Client: The target is large ribosomal subunit protein bL21c from Cyanidium caldarium.

Target sequence: MTNYAIVKASGRQLWFEPGKYYNINYVHANPGDKIIFYKVLLLKNTNSLLIGKPFVEKVEVHATILQHLKDKKITVFKMQAKKGTKKKKGYKTVLTKIKINCIHNHKK

Starting nanobody, numbered sequentially along the chain: EVQLVESGGGLVQPGRSLTLSCAASGFSSSIKLAGWYRQAPGKQRELVAAIDDEDSNAADSVKGRFTISRDNAKNSIYLQMNSLRPEDTALYYCAALDESSPGHLYWGQGTQVTVSS

Predicted complex (target, then binder):
Amino acid sequence: MTNYAIVKASGRQLWFEPGKYYNINYVHANPGDKIIFYKVLLLKNTNSLLIGKPFVEKVEVHATILQHLKDKKITVFKMQAKKGTKKKKGYKTVLTKIKINCIHNHKK
Amino acid sequence: EVQLVESGGGLVQPGRSLTLSCAASGFSSSIKLAGWYRQAPGKQRELVAAIDDEDSNAADSVKGRFTISRDNAKNSIYLQMNSLRPEDTALYYCAALDESSPGHLYWGQGTQVTVSS
């Protein structure tokens, strides 16, 4: 499968391939819901690599919400303000698992 | 540890050429997608060229002047910039994607290109 898209979502740039699963920042939606990503920065078609300006026109990435997950913590060390005080604080974030159903190009 | 280190920036006169280099290290597999972005002061970071295993392209604003290439043996990505214009002045970032995931781009710290007479 050579088709893919780079999508801007929640301040991040994410590589999506049809049929694949991804854990992304929380999306306020229910399992089973379908969502569409419109901010497509780059699209790989069969024989071309299209770069948007800033977005590729009339291209959508369709996904299905599967579940919400608590992610593993990422420990952030801050050595700073209180000089010498190190901080071991785990952050639990909520992620959303999605399946990419298709990359839809309306310009056909 | 994944690292991308850009080099080759500098001050050049309009109409001249520069080649930017990006050395990649610490990737667990080969780089599947790489690109060059640029950001002028007060502007959004924009993708100017991208390359994968099969194809490459440049954004319309620089097409015909900028060419991206790569050397997989050296894990290096290059941007050849010809016919430079003052509007090409920006901080240029290398970005790359490791197929092993989680689908996130890795970034370098950037190299400054200034085109001024």
């Amino acid at each position: 499968m050579t088709n893919y898209a780079i999508v801007k979502a929640s301040g991040r740039q994410l590589w999506f391939e049809p049929g694949k699963y991804y854990n992304i920042n929380y999306v306020h939606a229910n399992p089973g819901d379908k969502i569409i990503f419109y901010k497509v920065l780059l699209l790989k078609n069969t024989n071309s690599l299209l770069i948007g300006k800033p977005f590729v026109e009339k291209v959508e990435v369709h996904a299905t919400i599967l579940q919400h997950l608590k992610d593993k913590k990422i420990t952030v060390f801050k050595m700073q303000a209180k000089k010498g005080t190190k901080k071991k604080k785990g952050y639990k974030t909520v992620l959303t698992k999605i399946k990419i159903n298709c990359i839809h190009n309306h310009k056909k | 540890e994944v690292q991308l280190v850009e080099s080759g920036g500098g001050l050049v006169q309009p109409g001249r050429s520069l080649t930017l280099s990006c050395a990649a290290s610490g990737f667990s597999s080969s780089i599947k997608l790489a690109g060059w972005y640029r950001q002028a002061p007060g502007k959004q970071r924009e993708l100017v060229a991208a390359i994968d295993d099969e194809d490459s392209n440049a954004a319309d604003s620089v097409k015909g002047r900028f060419t991206i290439s790569r050397d997989n043996a050296k894990n290096s990505i290059y941007l050849q910039m010809n016919s430079l214009r003052p509007e090409d002045t920006a901080l240029y970032y290398c970005a790359a994607l490791d197929e092993s995931s989680p689908g996130h781009l890795y970034w370098g710290q950037g190299t400054q290109v200034t085109v001024s007479s």

Consultant: All structures and binding outcomes here are computed predictions, and none rests on a measurement.

Client: With the starting nanobody as the baseline, should E54->Q be avoided?

Consultant: Not necessarily; it's predicted to be neutral. The binder's E54, in CDR2, forms a salt bridge with target K44, while the uncharged glutamine only grazes that lysine. Binder D52 and D55 also pair with K44, which may make a third acid dispensable. The baseline keeps E54.

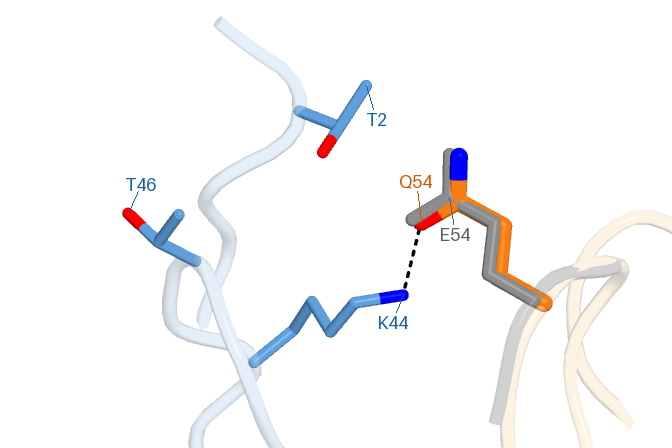
E54->Q near target T2, K44 and T46, with the old side chain in gray, the new one in orange and target residues in blue. Throughout, dashed lines are the polar contacts of just the one model drawn; the text counts only contacts that most of the models share.

Client: Would the D52->P mutant bind less well than the baseline?

Consultant: Yes, far less well in the prediction. The binder's D52, in CDR2, hydrogen-bonds to target Y4 and forms a salt bridge with target K44. Proline can do neither and restricts the backbone, which may be why the mutant has no reliable bound arrangement.

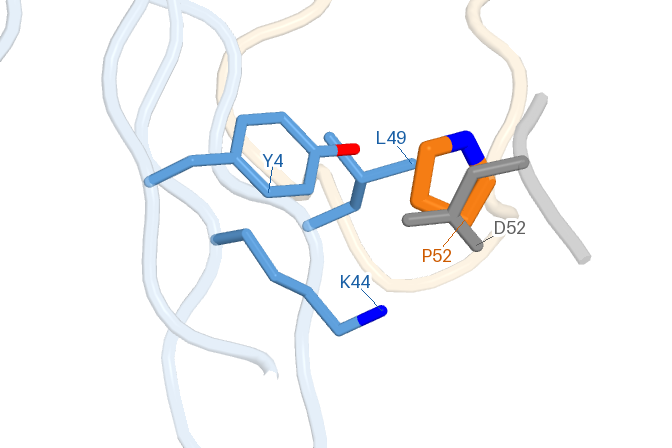
D52->P laid onto the baseline's pose, beside target Y4, K44 and L49.

Client: Any binding penalty from L33->T?

Consultant: None; it's a predicted bonus. The binder's L33, in CDR1, rests against target Y4, I6 and W15. Threonine gives up I6 but still touches both aromatic rings and adds a hydrogen bond to Y4, so a small polar side chain seems to suit this spot. Binder A50 also comes to lie against target L42, and binder D55 against target S48. This mutant becomes the baseline.

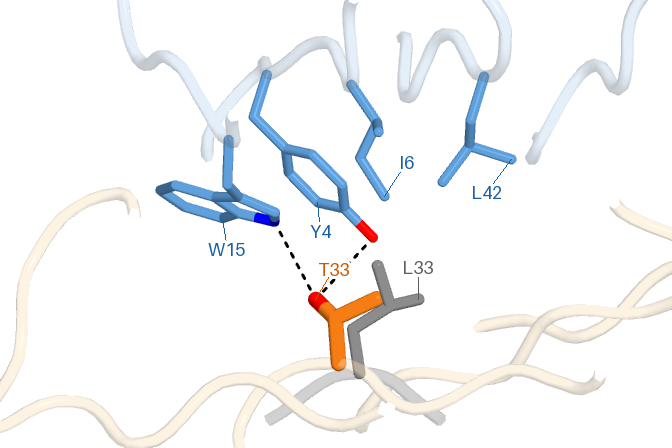
L33->T among target Y4, I6, W15 and L42.

Client: Claim: the D52->V mutant and the baseline bind about equally. True or false?

Consultant: False; the mutant is predicted to bind far worse. In this baseline, binder D52 leans on target L49 as well as bonding to target Y4 and K44. Valine is similar in size but offers neither a charge nor a hydrogen-bonding side chain, and no convincing complex emerges.

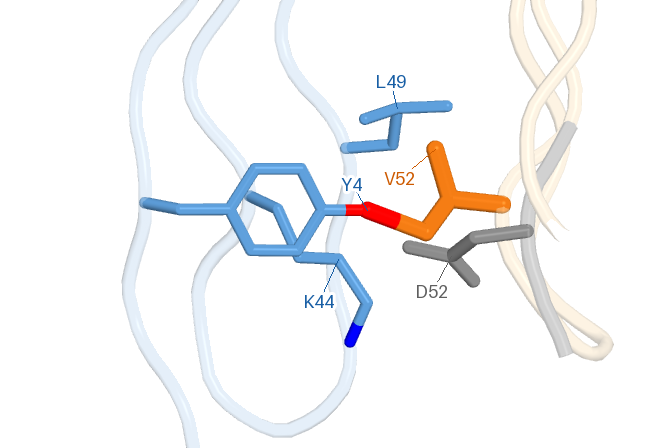
D52->V with target Y4, K44 and L49.

Client: Should A59->M be avoided?

Consultant: Yes, predicted binding drops sharply. The binder's A59, in CDR2, only brushes target I51, and with methionine the nanobody cannot be placed with confidence. The longer side chain may lack room, though that faint original contact doesn't establish a cause.

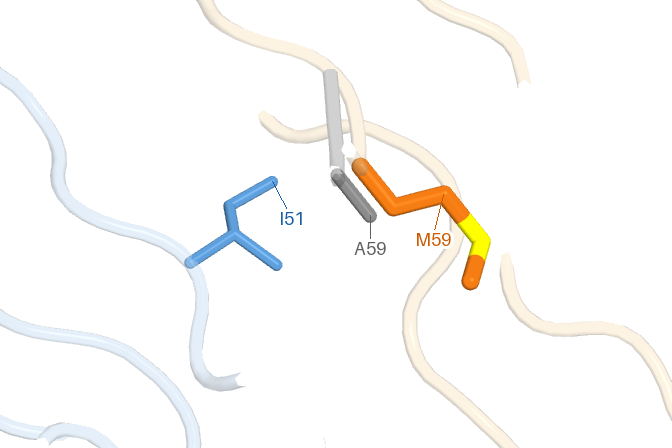
A59->M next to target I51.

Client: Would the K32->I mutant bind less well than the baseline?

Consultant: Yes, it's expected to bind much less well. The binder's K32, in CDR1, lies against target W15 and forms a salt bridge with target E17. Isoleucine keeps the ring contact but loses the charge pair, a likely cause of the drop. Binder A50 also leaves target L42, and a new hydrogen bond from binder D55 to the backbone of target S48 doesn't compensate.

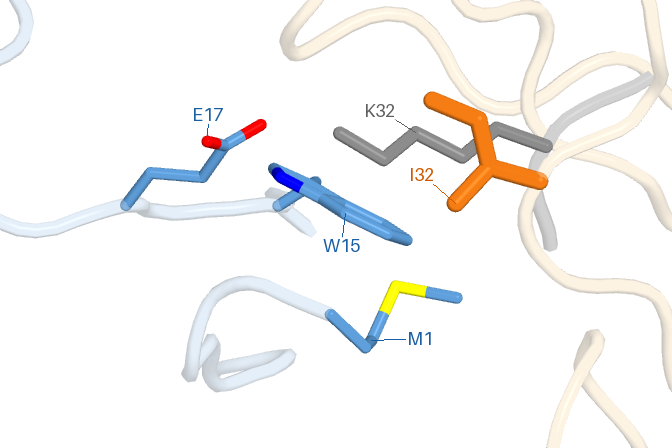
K32->I near target M1, W15 and E17.

Client: Any binding penalty from K32->Y?

Consultant: Yes, a large predicted penalty. Tyrosine touches both Y4 and W15 on the target, but it too lacks the salt bridge to target E17. Binder A50 again leaves target L42, and binder G103 loses its backbone hydrogen bond with target W15. Both replacements suggest that ring contact is no substitute for the lysine's positive charge.

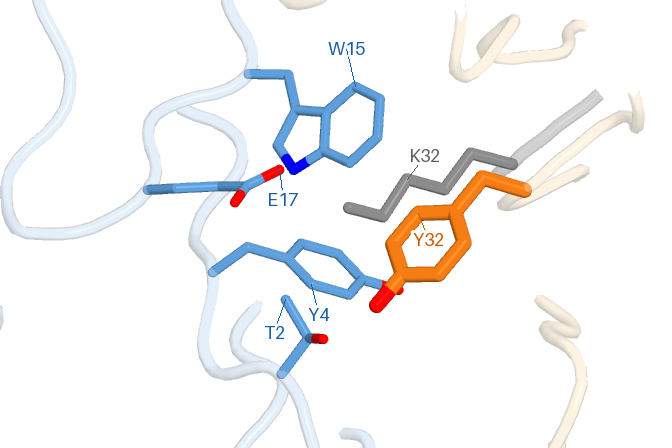
K32->Y beside target T2, Y4, W15 and E17.

Client: Claim: the D55->K mutant and the baseline bind about equally. True or false?

Consultant: False; modelled binding is worse. The binder's D55, in CDR2, pairs with target K44 and sits against target S48 and L49. Lysine only skims target K44, N47 and L49, and probably turns an attraction to K44 into repulsion. The hydrogen bond from binder Q44 to target K8 also disappears, as does the contact of binder D52 with target L49.

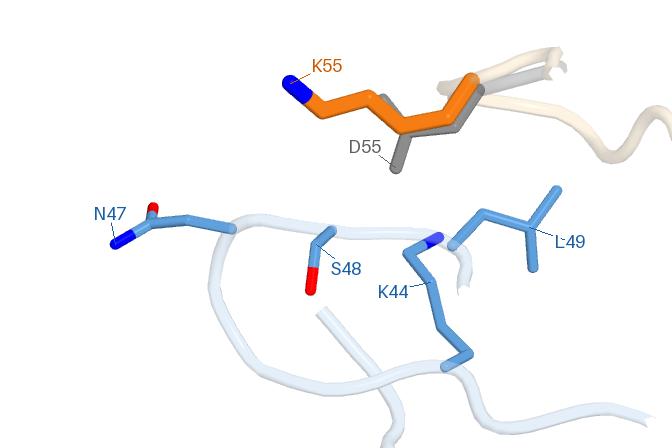
D55->K with target K44, N47, S48 and L49.

Client: Should H104->M be avoided?

Consultant: Not necessarily; the prediction is neutral. The binder's H104, in CDR3, hardly reaches target R12, and methionine makes no consistent contact with the target. Neither side chain seems to contribute much, and the baseline keeps histidine.

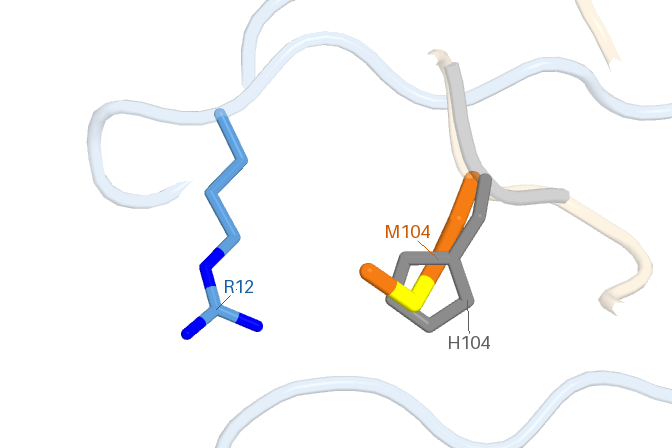
H104->M near target R12.

Client: Would the D52->E mutant bind less well than the baseline?

Consultant: Yes, predicted binding is far weaker, with no dependable pose. Glutamate keeps the negative charge but is one carbon longer. The binder's aspartate reaches target Y4, K44 and L49 at once, so the exact position of its carboxylate probably matters, and charge alone appears insufficient.

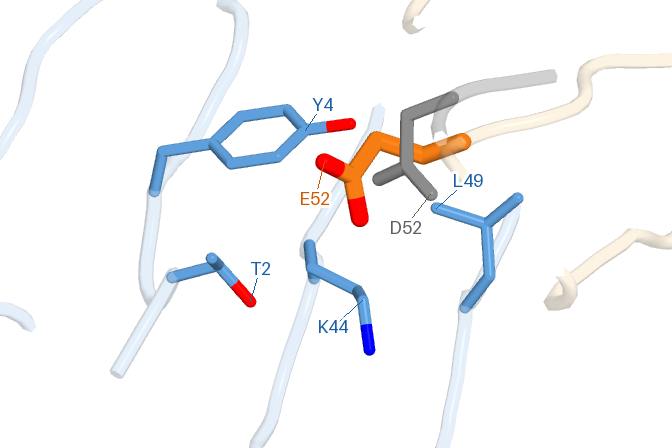
D52->E among target T2, Y4, K44 and L49.

Client: Any binding penalty from G103->E?

Consultant: Yes, a computed penalty. The binder's G103, in CDR3, makes a backbone-to-backbone hydrogen bond with target W15. Glutamate loses it and only grazes target Q13, L14 and Y22. Binder D52 gains contact with target M1, and binder P102 with target W15, but binder Q44 and A50 let go of target K8 and L42, respectively. The long, charged side chain may push the loop out of position.

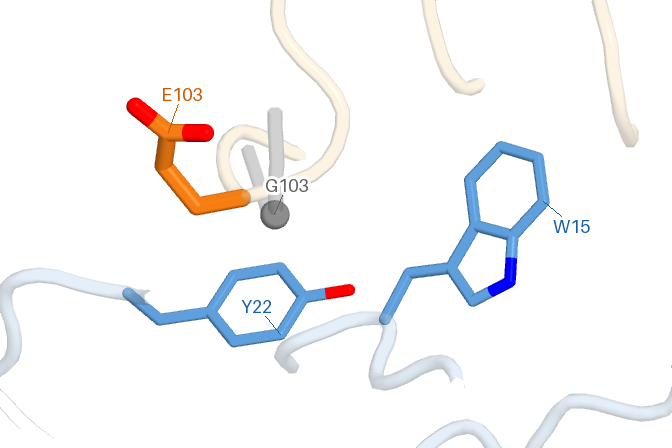
G103->E beside target W15 and Y22.

Client: Claim: the L97->A mutant and the baseline bind about equally. True or false?

Consultant: False; the mutant is predicted to bind better. At binder position 97, in CDR3, leucine and alanine both rest against target W15, so the contacts don't explain the gain. Perhaps the smaller side chain accommodates the bulky ring more easily. The baseline now carries L33->T + L97->A.

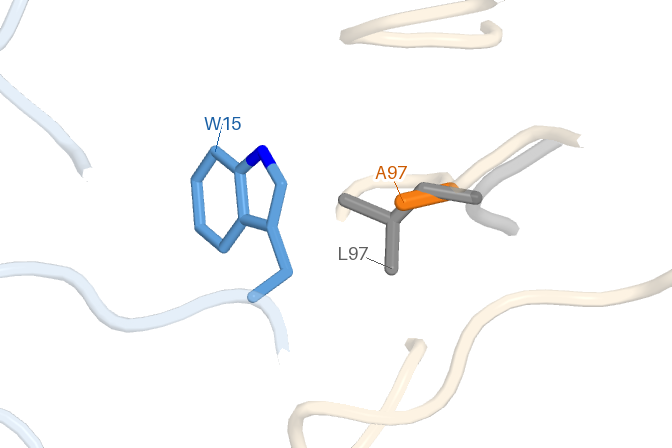
L97->A next to target W15.

Client: Should G103->A be avoided?

Consultant: Not necessarily; it's modelled as neutral. Alanine preserves the binder's backbone hydrogen bond with target W15 and adds contact with target L14, F16 and Y22, while binder T33 gains a hydrogen bond to W15. These additions bring no clear benefit, so glycine stays. Set beside the glutamate result, this suggests that a side chain is tolerated here if the backbone bond survives.

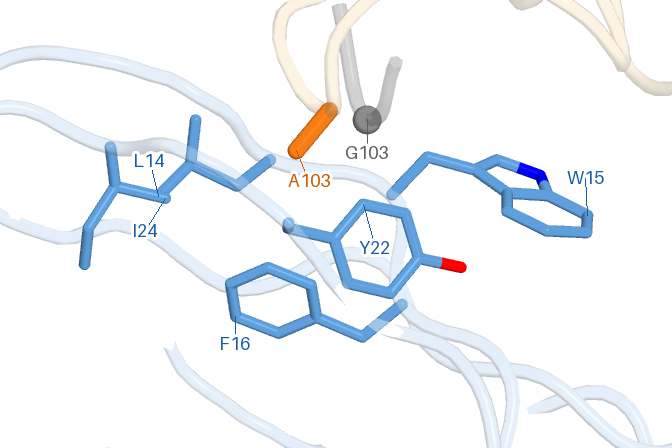
G103->A among target L14, W15, F16, Y22 and I24.

Client: Would the D52->W mutant bind less well than the baseline?

Consultant: Yes, far less well by prediction. Binder D52 now touches target M1 and L49 alongside its bonds to target Y4 and K44. Tryptophan puts a large, uncharged ring in that position, and no trustworthy binding mode results. Proline, valine and glutamate fare the same way, which points to a need for both short length and negative charge.

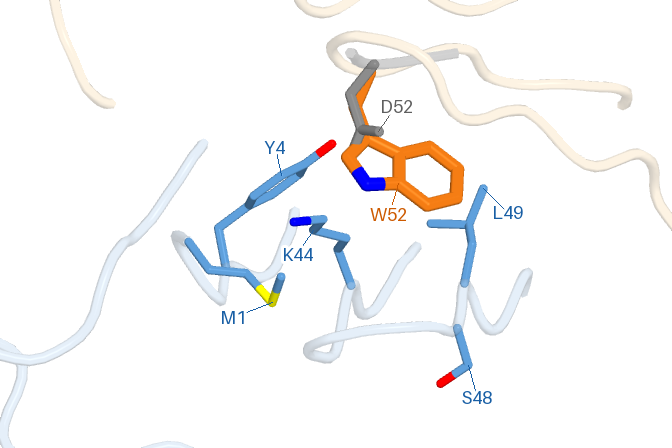
D52->W with target M1, Y4, K44, S48 and L49.

Client: Any binding penalty from A50->F?

Consultant: Yes, a heavy one is predicted. The binder's A50, in CDR2, touches target L42, and phenylalanine extends that to target Y4 and I6. Binder Y37 also gains contact and a hydrogen bond with target Q13. However, binder T33 loses its hydrogen bond to target Y4, binder K32 leaves target W15, and binder D55 leaves target S48. The ring may act as a wedge, gaining hydrophobic contact at its neighbors' expense.

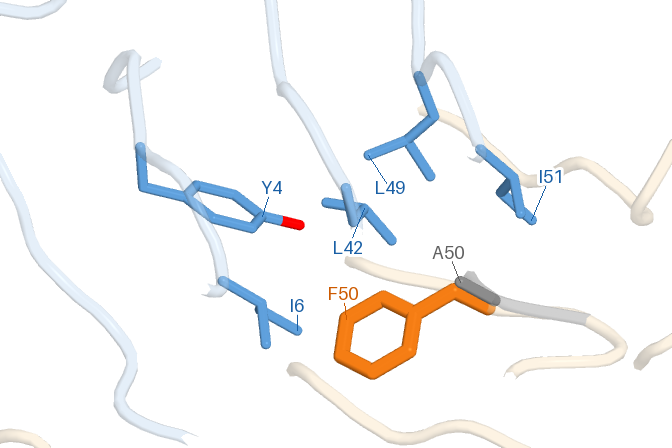
A50->F among target Y4, I6, L42, L49 and I51.

Client: Claim: the P102->A mutant and the baseline bind about equally. True or false?

Consultant: False; the mutant is expected to bind better. At binder position 102, in CDR3, both proline and alanine merely brush target Y22, so direct contact doesn't account for it. Elsewhere, binder T33 gains a hydrogen bond to target W15, but that bond also appears with the neutral G103->A and may not be the cause. Removing proline's constraint could let the loop settle more comfortably. The replacement joins the baseline.

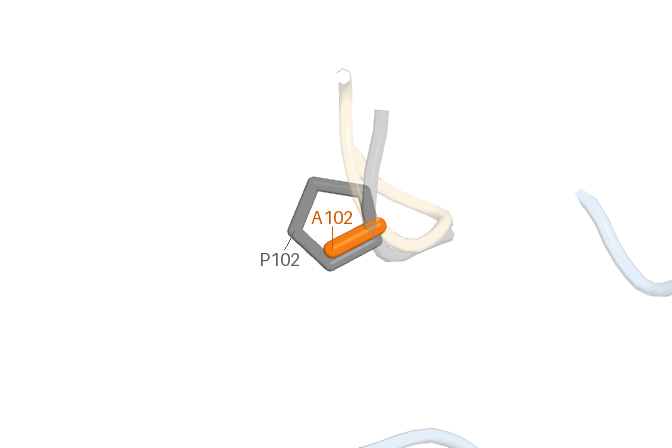
P102->A, with no target residue close enough to be drawn.

Client: Should S56->T be avoided?

Consultant: Yes, computed binding drops. At binder position 56, in CDR2, serine and threonine each make only glancing contact with target L49, but the mutant loses the hydrogen bond between binder T33 and target W15. The branched side chain may shift the loop, though the local contacts show no clear cause. Serine stays.

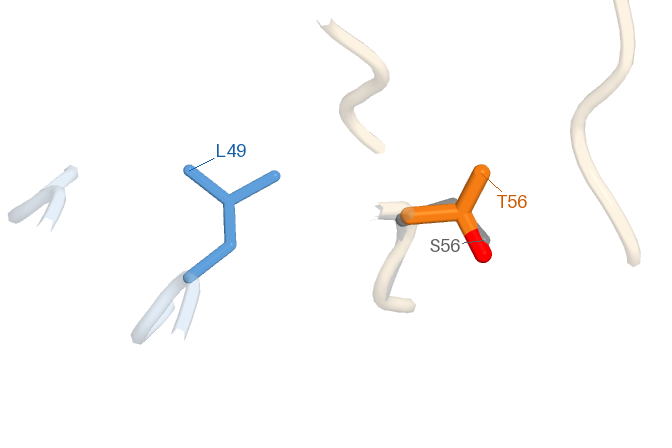
S56->T near target L49.

Client: Which design comes out best overall?

Consultant: The one carrying L33->T + L97->A + P102->A. It has a confidently modelled interface and is predicted to bind far better than the starting nanobody.

Its sequence: EVQLVESGGGLVQPGRSLTLSCAASGFSSSIKTAGWYRQAPGKQRELVAAIDDEDSNAADSVKGRFTISRDNAKNSIYLQMNSLRPEDTALYYCAAADESSAGHLYWGQGTQVTVSS

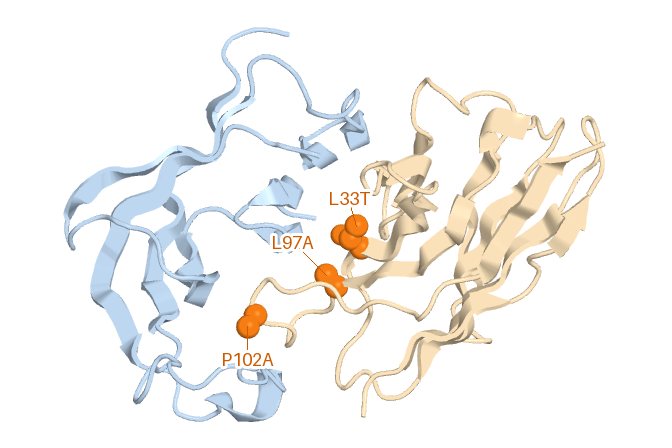
The whole final complex, with the target in pale blue, the binder in pale orange and the side chains that differ from the start as orange spheres.

Client: What does this target want from a binder?

Consultant: The predictions favor an acidic CDR2 facing target K44. Binder D52 is central, with a short carboxylate that also reaches target Y4. Binder position 55 prefers aspartate to lysine, while position 54 tolerates neutral glutamine.

Around target Y4 and W15, they favor a small hydrogen-bonding threonine at binder position 33, alanine at 97 and lysine at 32. That lysine can pair with target E17, although only its W15 contact persists in the final model. In CDR3, alanine is preferred to proline at 102, and glycine or alanine at 103 preserves the backbone bond with target W15.

Other contacts in the final model come from positions left unvaried, so their importance is uncertain. Binder L47 lies against target L42 and I51, binder L105 and W107 meet target Q13, and binder N57 bonds to the backbone of target L49. Binder Q44 and D60 engage target K8 and K53, respectively.

On the binder, the predictions argue against replacing D52, even with glutamate, removing the charge at 32 or reversing it at 55. They also disfavor large side chains at 50, 59 and 103, and threonine at 56. Overall, they favor compact side chains and well-placed polar bonds over extra contact gained through bulk.